User: What surface does this binder cover? It is a 76-residue minibinder against a Parcubacteria group protein containing a transcriptional repressor PaaX-like central Cas2-like domain.

Target: MRRRGEILLKALEMFEEVVYTTADFTRAFLSSTKSDYRPLHNFVPEPHKTIAGDIKRNMALKEMEAREKQKVYNLISYLRKDGLIKMIKTGGESSWKITAKGEGKKENIKSQLSLLIPSRKYIPARSKETLIVSFDVPEKERRKREWLRTCLKNLGLKMLHKSVWMGRVRLPENFIDDLREYNLIPCLQIFSVTKTGTLKQLV

Starting binder: SKKKKKKLKKYLKRLVVAILMVLFELLKEEGMDDDEEKKSIKNIKKDLIKYMKGQGVSTKEAEKIFKEAMKEVKKQ

The two are predicted to dock like this:
């Protein structure tokens, strides 16, 4: 489940845009996630029965609100401890600002979330020539390697080896563009082979 | 940098095996005769040697890699 990465990304995006006090961030963050994140925040307010039923419902809502506030305080503490945000003082008031490390973390999470499940379907064109894709992706980039394999499989290429795939497919331009964006081109070798023994290097 | 060169040769051999496997599948599918097959193998060898030399191995090394890859593919 990618919810923790999405929560962290959202928080870092907010701190990149605006400097917040803890109180202001907590209010803004909870307001934005309530409408998008949890149907429980939208349940019908009125029980049919009694004033006692209303009191119990209101106490449950306050307890949920307190738990959610505590989760945001914990998030801020994590961000500070990991050096992703830092305290600054403006006019005697303490606020939080994103650091360079926090900006880097934001971009890393954004890239990783886009790679966990392919966000778009690539549509291959058929080709008379046989395409061979060979790749050598570093171990630290394992998520990109798994994404690449999934893409090659979905494009209809056949695996000859974990890092060598083939098929009578022309790779769509949007797939090539994504390979560039993810810096995978240097890890790739792409060839076409004909029955007459002609080898062309495409990448 | 003996270690880097050894890695390169190992990578190149794997790549050449894959390319030859593809060529043999194409030759099989098209029902090519022995003369056409020999010509295609000669052509791909020329292109593979050129490619491998561009990657930094000598002609002698490239020919050795090709020979070993062919042996491996025919074993399968």
């Amino acid at each position: 489940m990618r919810r923790r990465g999405e929560i962290l990304l959202k928080a870092l995006e907010m701190f990149e845009e605006v400097v917040y006090t803890t109180a202001d961030f907590t209010r803004a963050f909870l307001s934005s996630t309530k409408s998008d994140y949890r149907p429980l925040h939208n349940f019908v307010p009125e029980p049919h029965k009694t004033i006692a039923g209303d009191i119990k419902r209101n106490m449950a809502l306050k307890e949920m609100e307190a738990r959610e506030k505590q989760k945001v305080y914990n998030l801020i503490s994590y961000l500070r401890k990991d050096g992703l945000i830092k305290m600054i003082k403006t006019g005697g008031e303490s606020s939080w600002k994103i650091t360079a490390k926090g900006e880097g973390k934001k971009e890393n999470i954004k890239s990783q979330l886009s790679l966990l499940i392919p966000s778009r379907k690539y549509i291959p064109a058929r080709s008379k020539e046989t395409l061979i894709v060979s790749f050598d992706v570093p171990e630290k980039e394992r998520r990109k390697r798994e994404w690449l394999r999934t893409c090659l499989k979905n494009l209809g290429l056949k695996m000859l080896h974990k890092s060598v795939w083939m098929g009578r497919v022309r790779l769509p331009e949007n797939f090539i563009d994504d390979l560039r964006e993810y810096n995978l081109i240097p890890c790739l070798q792409i060839f076409s082979v004909t029955k007459t023994g002609t080898l062309k290097q495409l990448v | 940098s003996k270690k880097k060169k050894k890695k390169l040769k190992k990578y190149l051999k794997r790549l050449v095996v894959a390319i030859l496997m593809v060529l043999f599948e194409l030759l099989k599918e098209e029902g090519m005769d022995d003369d056409e097959e020999k010509k295609s193998i000669k052509n791909i060898k020329k292109d593979l040697i050129k490619y491998m030399k561009g990657q930094g191995v000598s002609t002698k090394e490239a020919e050795k890699i090709f020979k070993e890859a062919m042996k491996e593919v025919k074993k399968q």

Expert: It covers a largely hydrophobic face of beta strands and the adjoining loops. Binder helix 1 lies across target Ile132, Phe191 and Val193, while helix 2 follows the target from Lys195 to Leu199. All structures and outcomes here are computed predictions, with no experimental measurement behind them. Residues numbered 130 or higher are the target's, and the rest are the binder's.

User: What do Leu26Ile, Leu27Met and Tyr51Phe do?

Expert: Together they are predicted to strengthen binding. Phe51 gives up tyrosine's hydrogen bond to Gln189 but rests against Gln189 and Gln201 as well as Phe191. Ile26 keeps Val193 and Lys195 while losing Thr130 and Thr194, and position 27 still only grazes Lys195. No single mutation can take the credit. This mutant becomes the parent sequence, the best design so far, on which new mutants are built and judged.

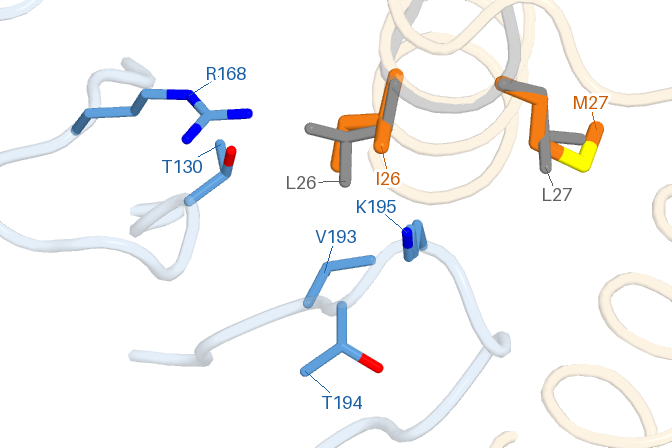
Leu26Ile and Leu27Met near target Thr130, Val193 and Lys195, with old side chains gray, new ones orange and target residues blue. In every panel, a dashed line is a polar contact in that particular model; the text goes by what most predictions agree on, which may be fewer bonds.

User: How about Arg14Asn, Asn43Leu and Ile44His?

Expert: This mutant is predicted to weaken binding. Asn14 hardly reaches His161, which arginine lies against, and Leu43 cannot make asparagine's hydrogen bond to the Thr196 backbone. His44 adds hydrogen bonds to Thr194 and Thr198, but Ile19 loses Leu199, so the polar gains may not repay the lost packing.

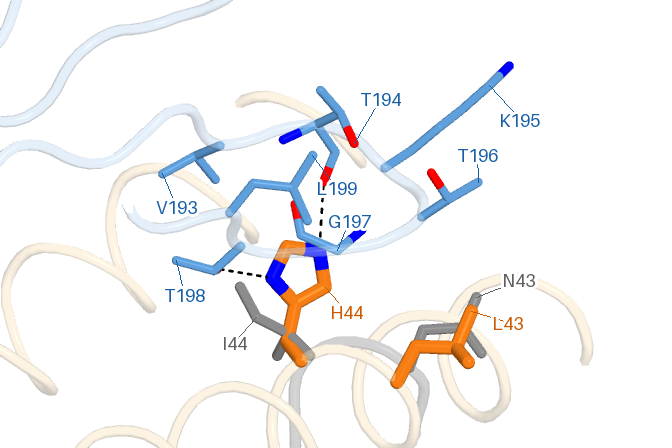
Ile44His and Asn43Leu beside the target stretch from Val193 to Leu199.

User: And Tyr11Leu, Ser40Thr and Phe51Asn?

Expert: Predicted binding is about the same, so the parent sequence stays. Asn51 still meets Phe191 and hydrogen-bonds to Gln189 and Gln201, perhaps offsetting the loss of Ser40's bond to the Lys195 backbone. Position 11 makes only glancing contact either way.

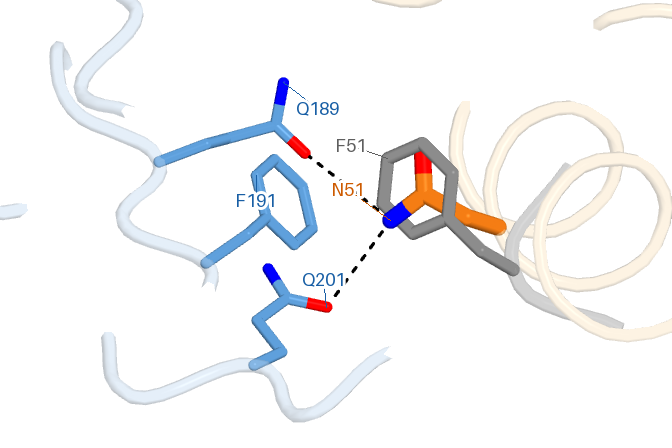
Phe51Asn with target Gln189, Phe191 and Gln201.

User: What happens with Ala18Tyr and Ser40Ala?

Expert: The pair is predicted to strengthen binding, and both enter the parent sequence. Alanine at 18 reaches only Val164, whereas tyrosine also covers Leu160 and His161. Ala40 stays against Thr196 without serine's hydrogen bond. The ring's wider coverage is a plausible cause, though it is not isolated here.

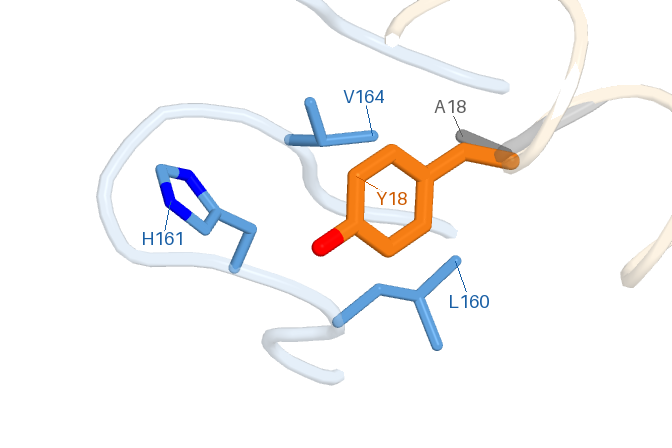
Ala18Tyr with target Leu160, His161 and Val164.

User: What about Glu25Met, Asp35Lys and Glu72Lys?

Expert: These are predicted to strengthen binding, and all three are carried forward. Glu25 has no lasting target contact, but methionine settles against Met166, probably extending the hydrophobic interface. Arg14 also regains contact with His161. Positions 35 and 72 have no stable partner on the target, so the contacts cannot explain any contribution from their charge reversals.

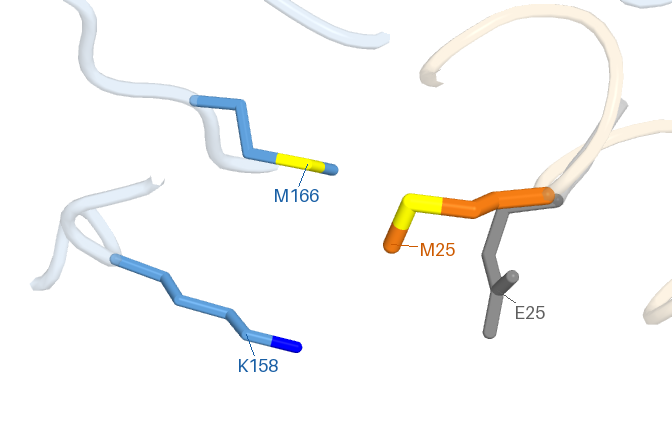
Glu25Met with target Lys158 and Met166.

User: How do Ile19Met, Met32Leu and Asp47Ser fare?

Expert: They are predicted to weaken binding. Met19 meets the same Ile132, Phe191 and Leu199 as isoleucine, though a flexible chain may fit them less snugly. Leu32 largely slips off Lys195, and Ser47 touches Leu199 without aspartate's hydrogen bond to its backbone.

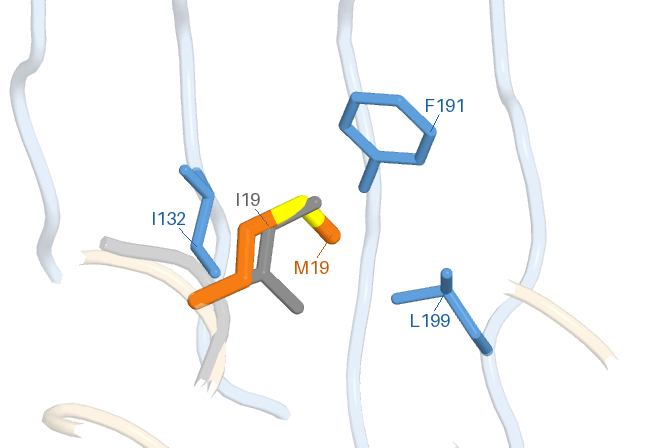
Ile19Met with target Ile132, Phe191 and Leu199.

User: And Tyr18Trp, Ala40Gln and Phe51Leu?

Expert: Weaker binding is predicted. Trp18 covers the same residues as tyrosine, so its bulk brings no new partner. Leu51 keeps Phe191 but loses Gln189 and Gln201, and Ile19 comes off Phe191. Those losses may outweigh Gln40's new hydrogen bond to the Gly197 backbone.

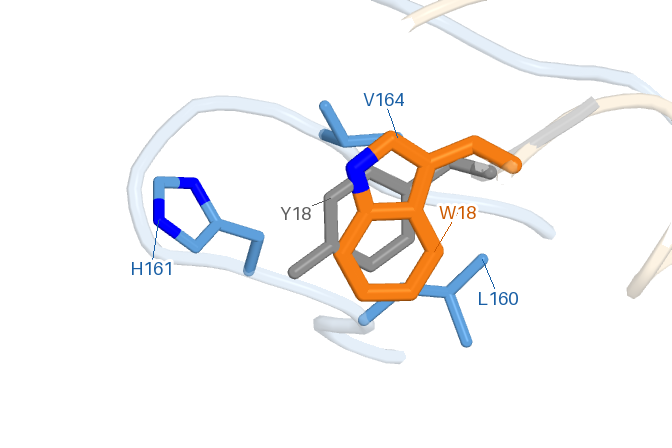
Tyr18Trp with target Leu160, His161 and Val164.

User: What comes of Ile19Gln, Ile44Phe and Asp47Asn?

Expert: This combination is predicted to weaken binding. Gln19 retains Ile132 but loses Phe191 and Leu199, suggesting that a polar amide suits this greasy patch poorly. Phe44 gains Val193 and Leu199 but drops the backbone hydrogen bond with Gly197, while position 47's hydrogen bond moves from Leu199 to Gly197.

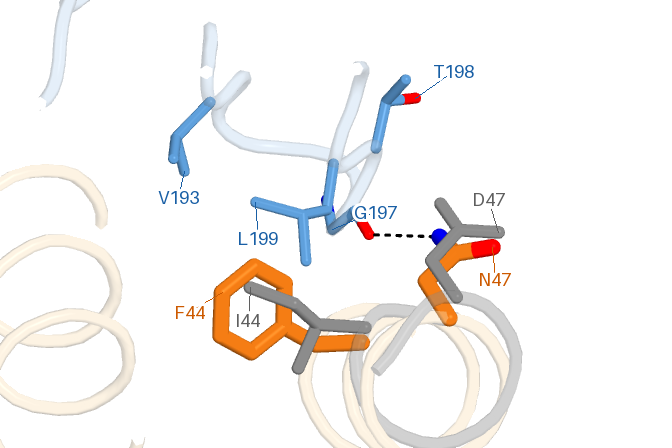
Ile44Phe and Asp47Asn near target Val193, Gly197 and Leu199.

User: What about Tyr18Ala, Ile44Met and Lys72Glu?

Expert: Binding is predicted to weaken. Returning to Ala18 uncovers Leu160 and His161, which fits the idea that the tyrosine helps. Met44 shifts its packing from Gly197 to Val193 and Leu199, keeping the backbone bond, and position 72 remains outside the interface. Elsewhere, Ile26 and Met32 lose Lys195.

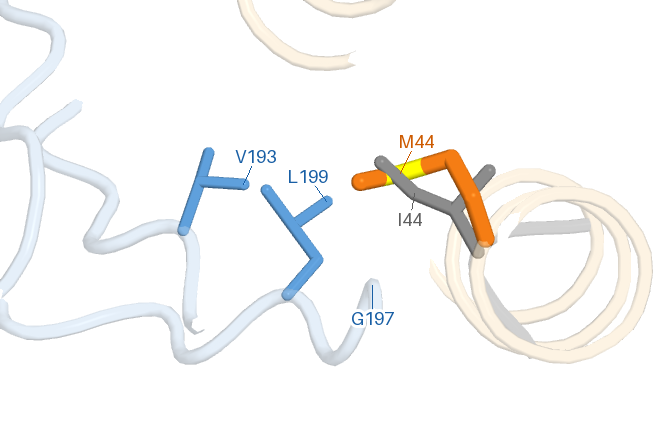
Ile44Met with target Val193, Gly197 and Leu199.

User: And Ile44Met with Arg14Thr and Asp34Lys?

Expert: This leaves predicted binding essentially unchanged. Met44 makes the same contacts as in the previous mutant, Thr14 loses Arg14's hydrogen bond to Ser163 and only brushes His161, and position 34 has no firm contact. Methionine thus seems tolerable at 44, pointing to the reversions at 18 or 72 for the previous decline.

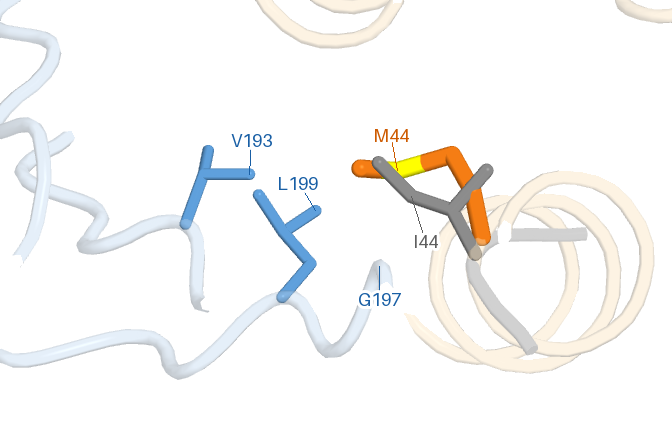
Ile44Met beside target Val193, Gly197 and Leu199.

User: How do Val22Gln, Met32Tyr and Ile44Ser compare?

Expert: They are predicted to weaken binding greatly. Gln22 keeps valine's neighbours, Thr130, Ile132 and Met166, and adds a hydrogen bond to Thr130, but burying an amide there probably costs more than that bond returns. Tyr32 trades packing against Lys195 for a bond to its backbone. Ser44 keeps the backbone bond with Gly197 but loses the packing.

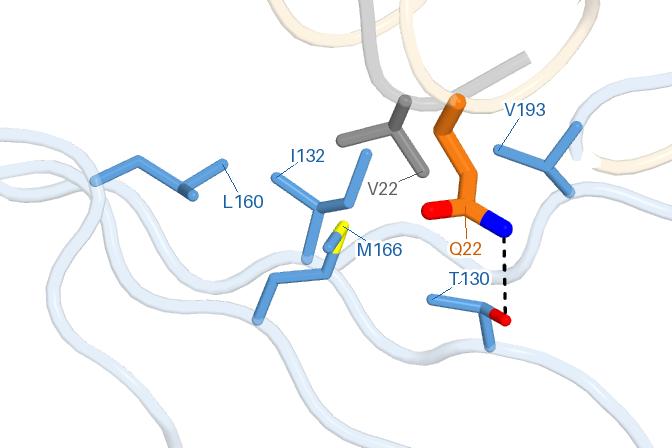
Val22Gln among target Thr130, Ile132, Met166 and Val193.

User: What do Leu15Gln, Phe51Trp and Gln55His do?

Expert: Little change in binding is predicted. Gln15 exchanges contact with Phe191 for a hydrogen bond to Ser134. Trp51 stays on Phe191 and bonds to Gln201 while losing Gln189, which position 55 still just skims. Having both polar and nonpolar partners nearby may allow these trades.

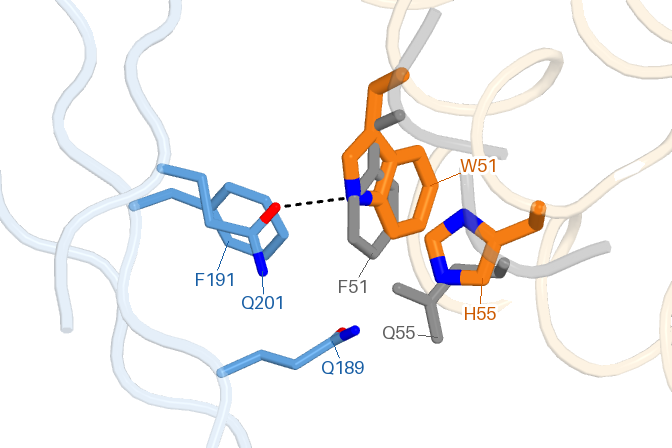
Phe51Trp and Gln55His with target Gln189, Phe191 and Gln201.

User: And Glu30Met, Ala40Ser and Asp47Val?

Expert: Much weaker binding is predicted. Met30 remains against Lys195 but cannot form glutamate's salt bridge with Arg168. Val47 touches Leu199 without bonding to its backbone, and Ser40 swaps contact with Thr196 for a bond to the Gly197 backbone. Removing both acidic side chains may be the problem, but their effects cannot be separated.

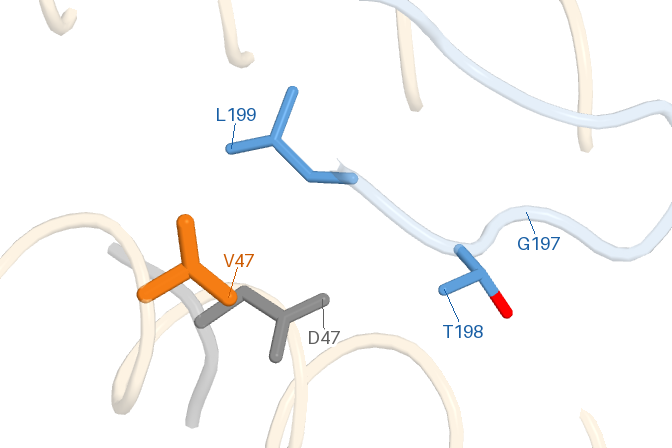
Asp47Val with target Gly197, Thr198 and Leu199.

User: What about Leu15Val, Val22Glu and Glu30Val?

Expert: These are predicted to weaken binding sharply. Glu22 bonds to Thr130 and reaches Val193 but loses Ile132, and a charge in such nonpolar surroundings is probably costly. The shorter Val15 scarcely reaches Phe191, while Val30 loses the Arg168 salt bridge and most contact with Lys195.

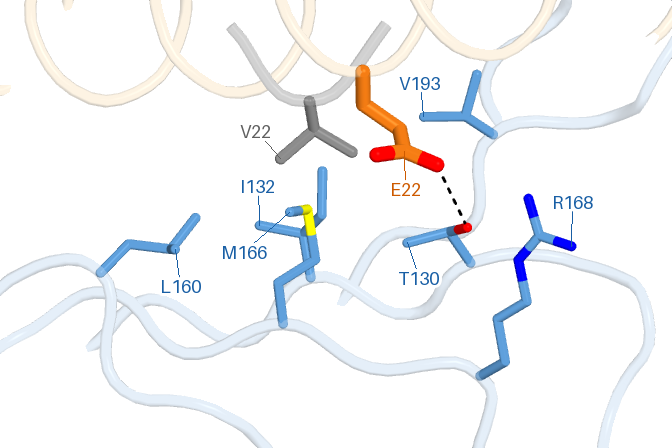
Val22Glu among target Thr130, Ile132, Met166 and Val193.

User: How does Ile44Val with Asp47Ile fare?

Expert: Predicted binding holds roughly level. Both side chains lie against Leu199, while the hydrogen bonds to Gly197 and Leu199 disappear, as does Glu30's salt bridge. None of those links appears indispensable, then, and hydrophobic packing may compensate here.

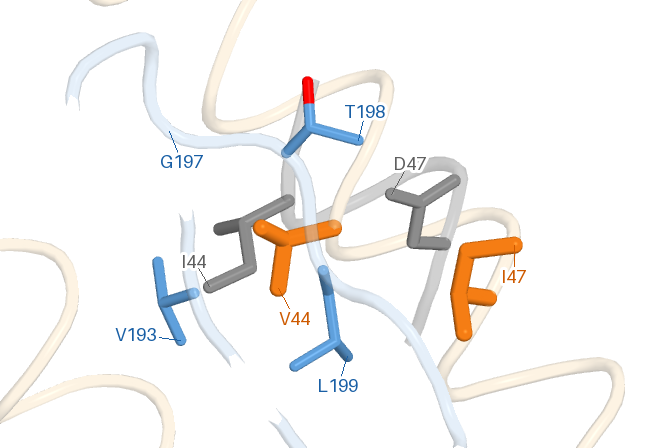
Ile44Val and Asp47Ile near target Val193, Gly197 and Leu199.

User: And Arg14Thr with Met70Leu?

Expert: No appreciable change in binding is predicted. Thr14 again loses the Ser163 bond and most contact with His161, and position 70, in helix 3, has no regular target contact. Arginine's interactions at 14 therefore seem to add little.

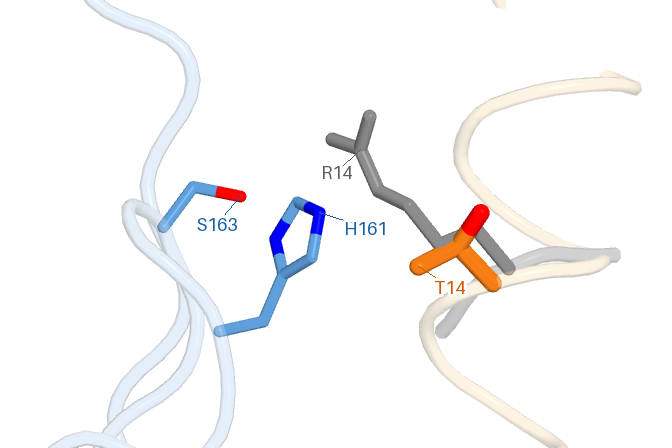
Arg14Thr with target His161 and Ser163.

User: What happens with Arg14Gln, Leu15Val and Ile44Ser?

Expert: The mutant is predicted to weaken binding. Gln14 keeps the Ser163 bond but loses His161, Val15 draws back from Phe191, and Ser44 retains only its backbone bond with Gly197. Since position 14 tolerates threonine, reduced packing at 15 or 44 is the likelier cause.

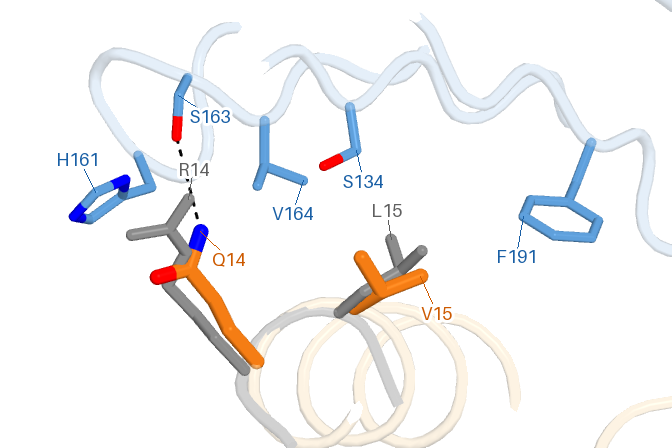
Arg14Gln and Leu15Val near target Ser134, His161, Ser163 and Phe191, with the old binder laid onto the new pose.

User: What about Ile19Arg and Leu23Ala?

Expert: They are predicted to weaken binding severely. This mutant cannot be placed reliably on the target, so its contacts are unknown. In the parent sequence, Ile19 nestles among Ile132, Phe191 and Leu199, while Leu23 makes only light contact. A long, charged arginine plausibly disrupts that hydrophobic cluster, though Ala23 may contribute.

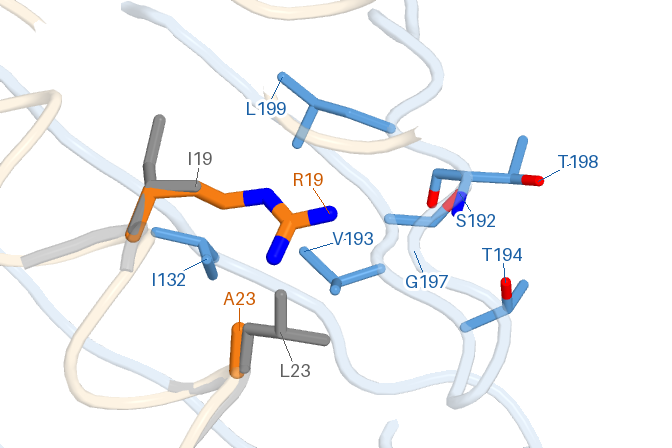
Ile19Arg and Leu23Ala near target Ile132, Val193 and Leu199, with the mutant laid onto the parent sequence's pose.

User: Which design is best overall?

Expert: The one carrying Ala18Tyr, Glu25Met, Leu26Ile, Leu27Met, Asp35Lys, Ser40Ala, Tyr51Phe and Glu72Lys. It is predicted to bind far more strongly than the starting binder, and its interface is modelled with confidence.

Final binder: SKKKKKKLKKYLKRLVVYILMVLFMIMKEEGMDDKEEKKAIKNIKKDLIKFMKGQGVSTKEAEKIFKEAMKKVKKQ

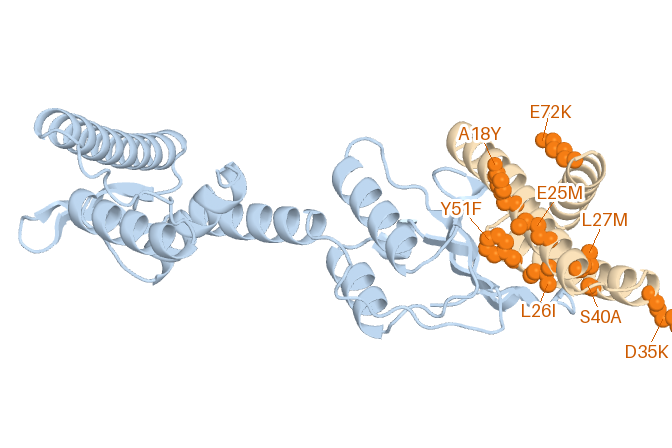
The whole final complex, with the target pale blue, the binder pale orange and side chains that differ from the start as orange spheres.

User: What does this target want from a binder?

Expert: The predictions favor a hydrophobic face on helix 1, although mutations come in groups, so each position's role is inferred. At its centre are branched, nonpolar Ile19 and Val22, covering target Ile132, Met166, Phe191 and Leu199. Around them, Tyr18 spreads over Leu160, His161 and Val164, Met25 reaches Met166, and Ile26 meets Val193. Glutamate is favored at 30, near Arg168 and Lys195, even though its salt bridge can lapse without a predicted penalty.

On helix 2, they favor a medium-sized aliphatic residue at 44, with Asn43 and Asp47 hydrogen-bonding to the target backbone, although Ile47 is tolerated alongside Val44. Phenylalanine suits position 51 over Phe191, and mutants with asparagine or tryptophan there hold level. Position 14 accepts threonine in place of arginine.

The predictions argue against polar or charged residues at 19 and 22, nonpolar replacements at 30, and shrinking to valine at 15, alanine at 18 or serine at 44. An extra hydrogen bond seems a poor exchange for nonpolar packing at the centre of this surface.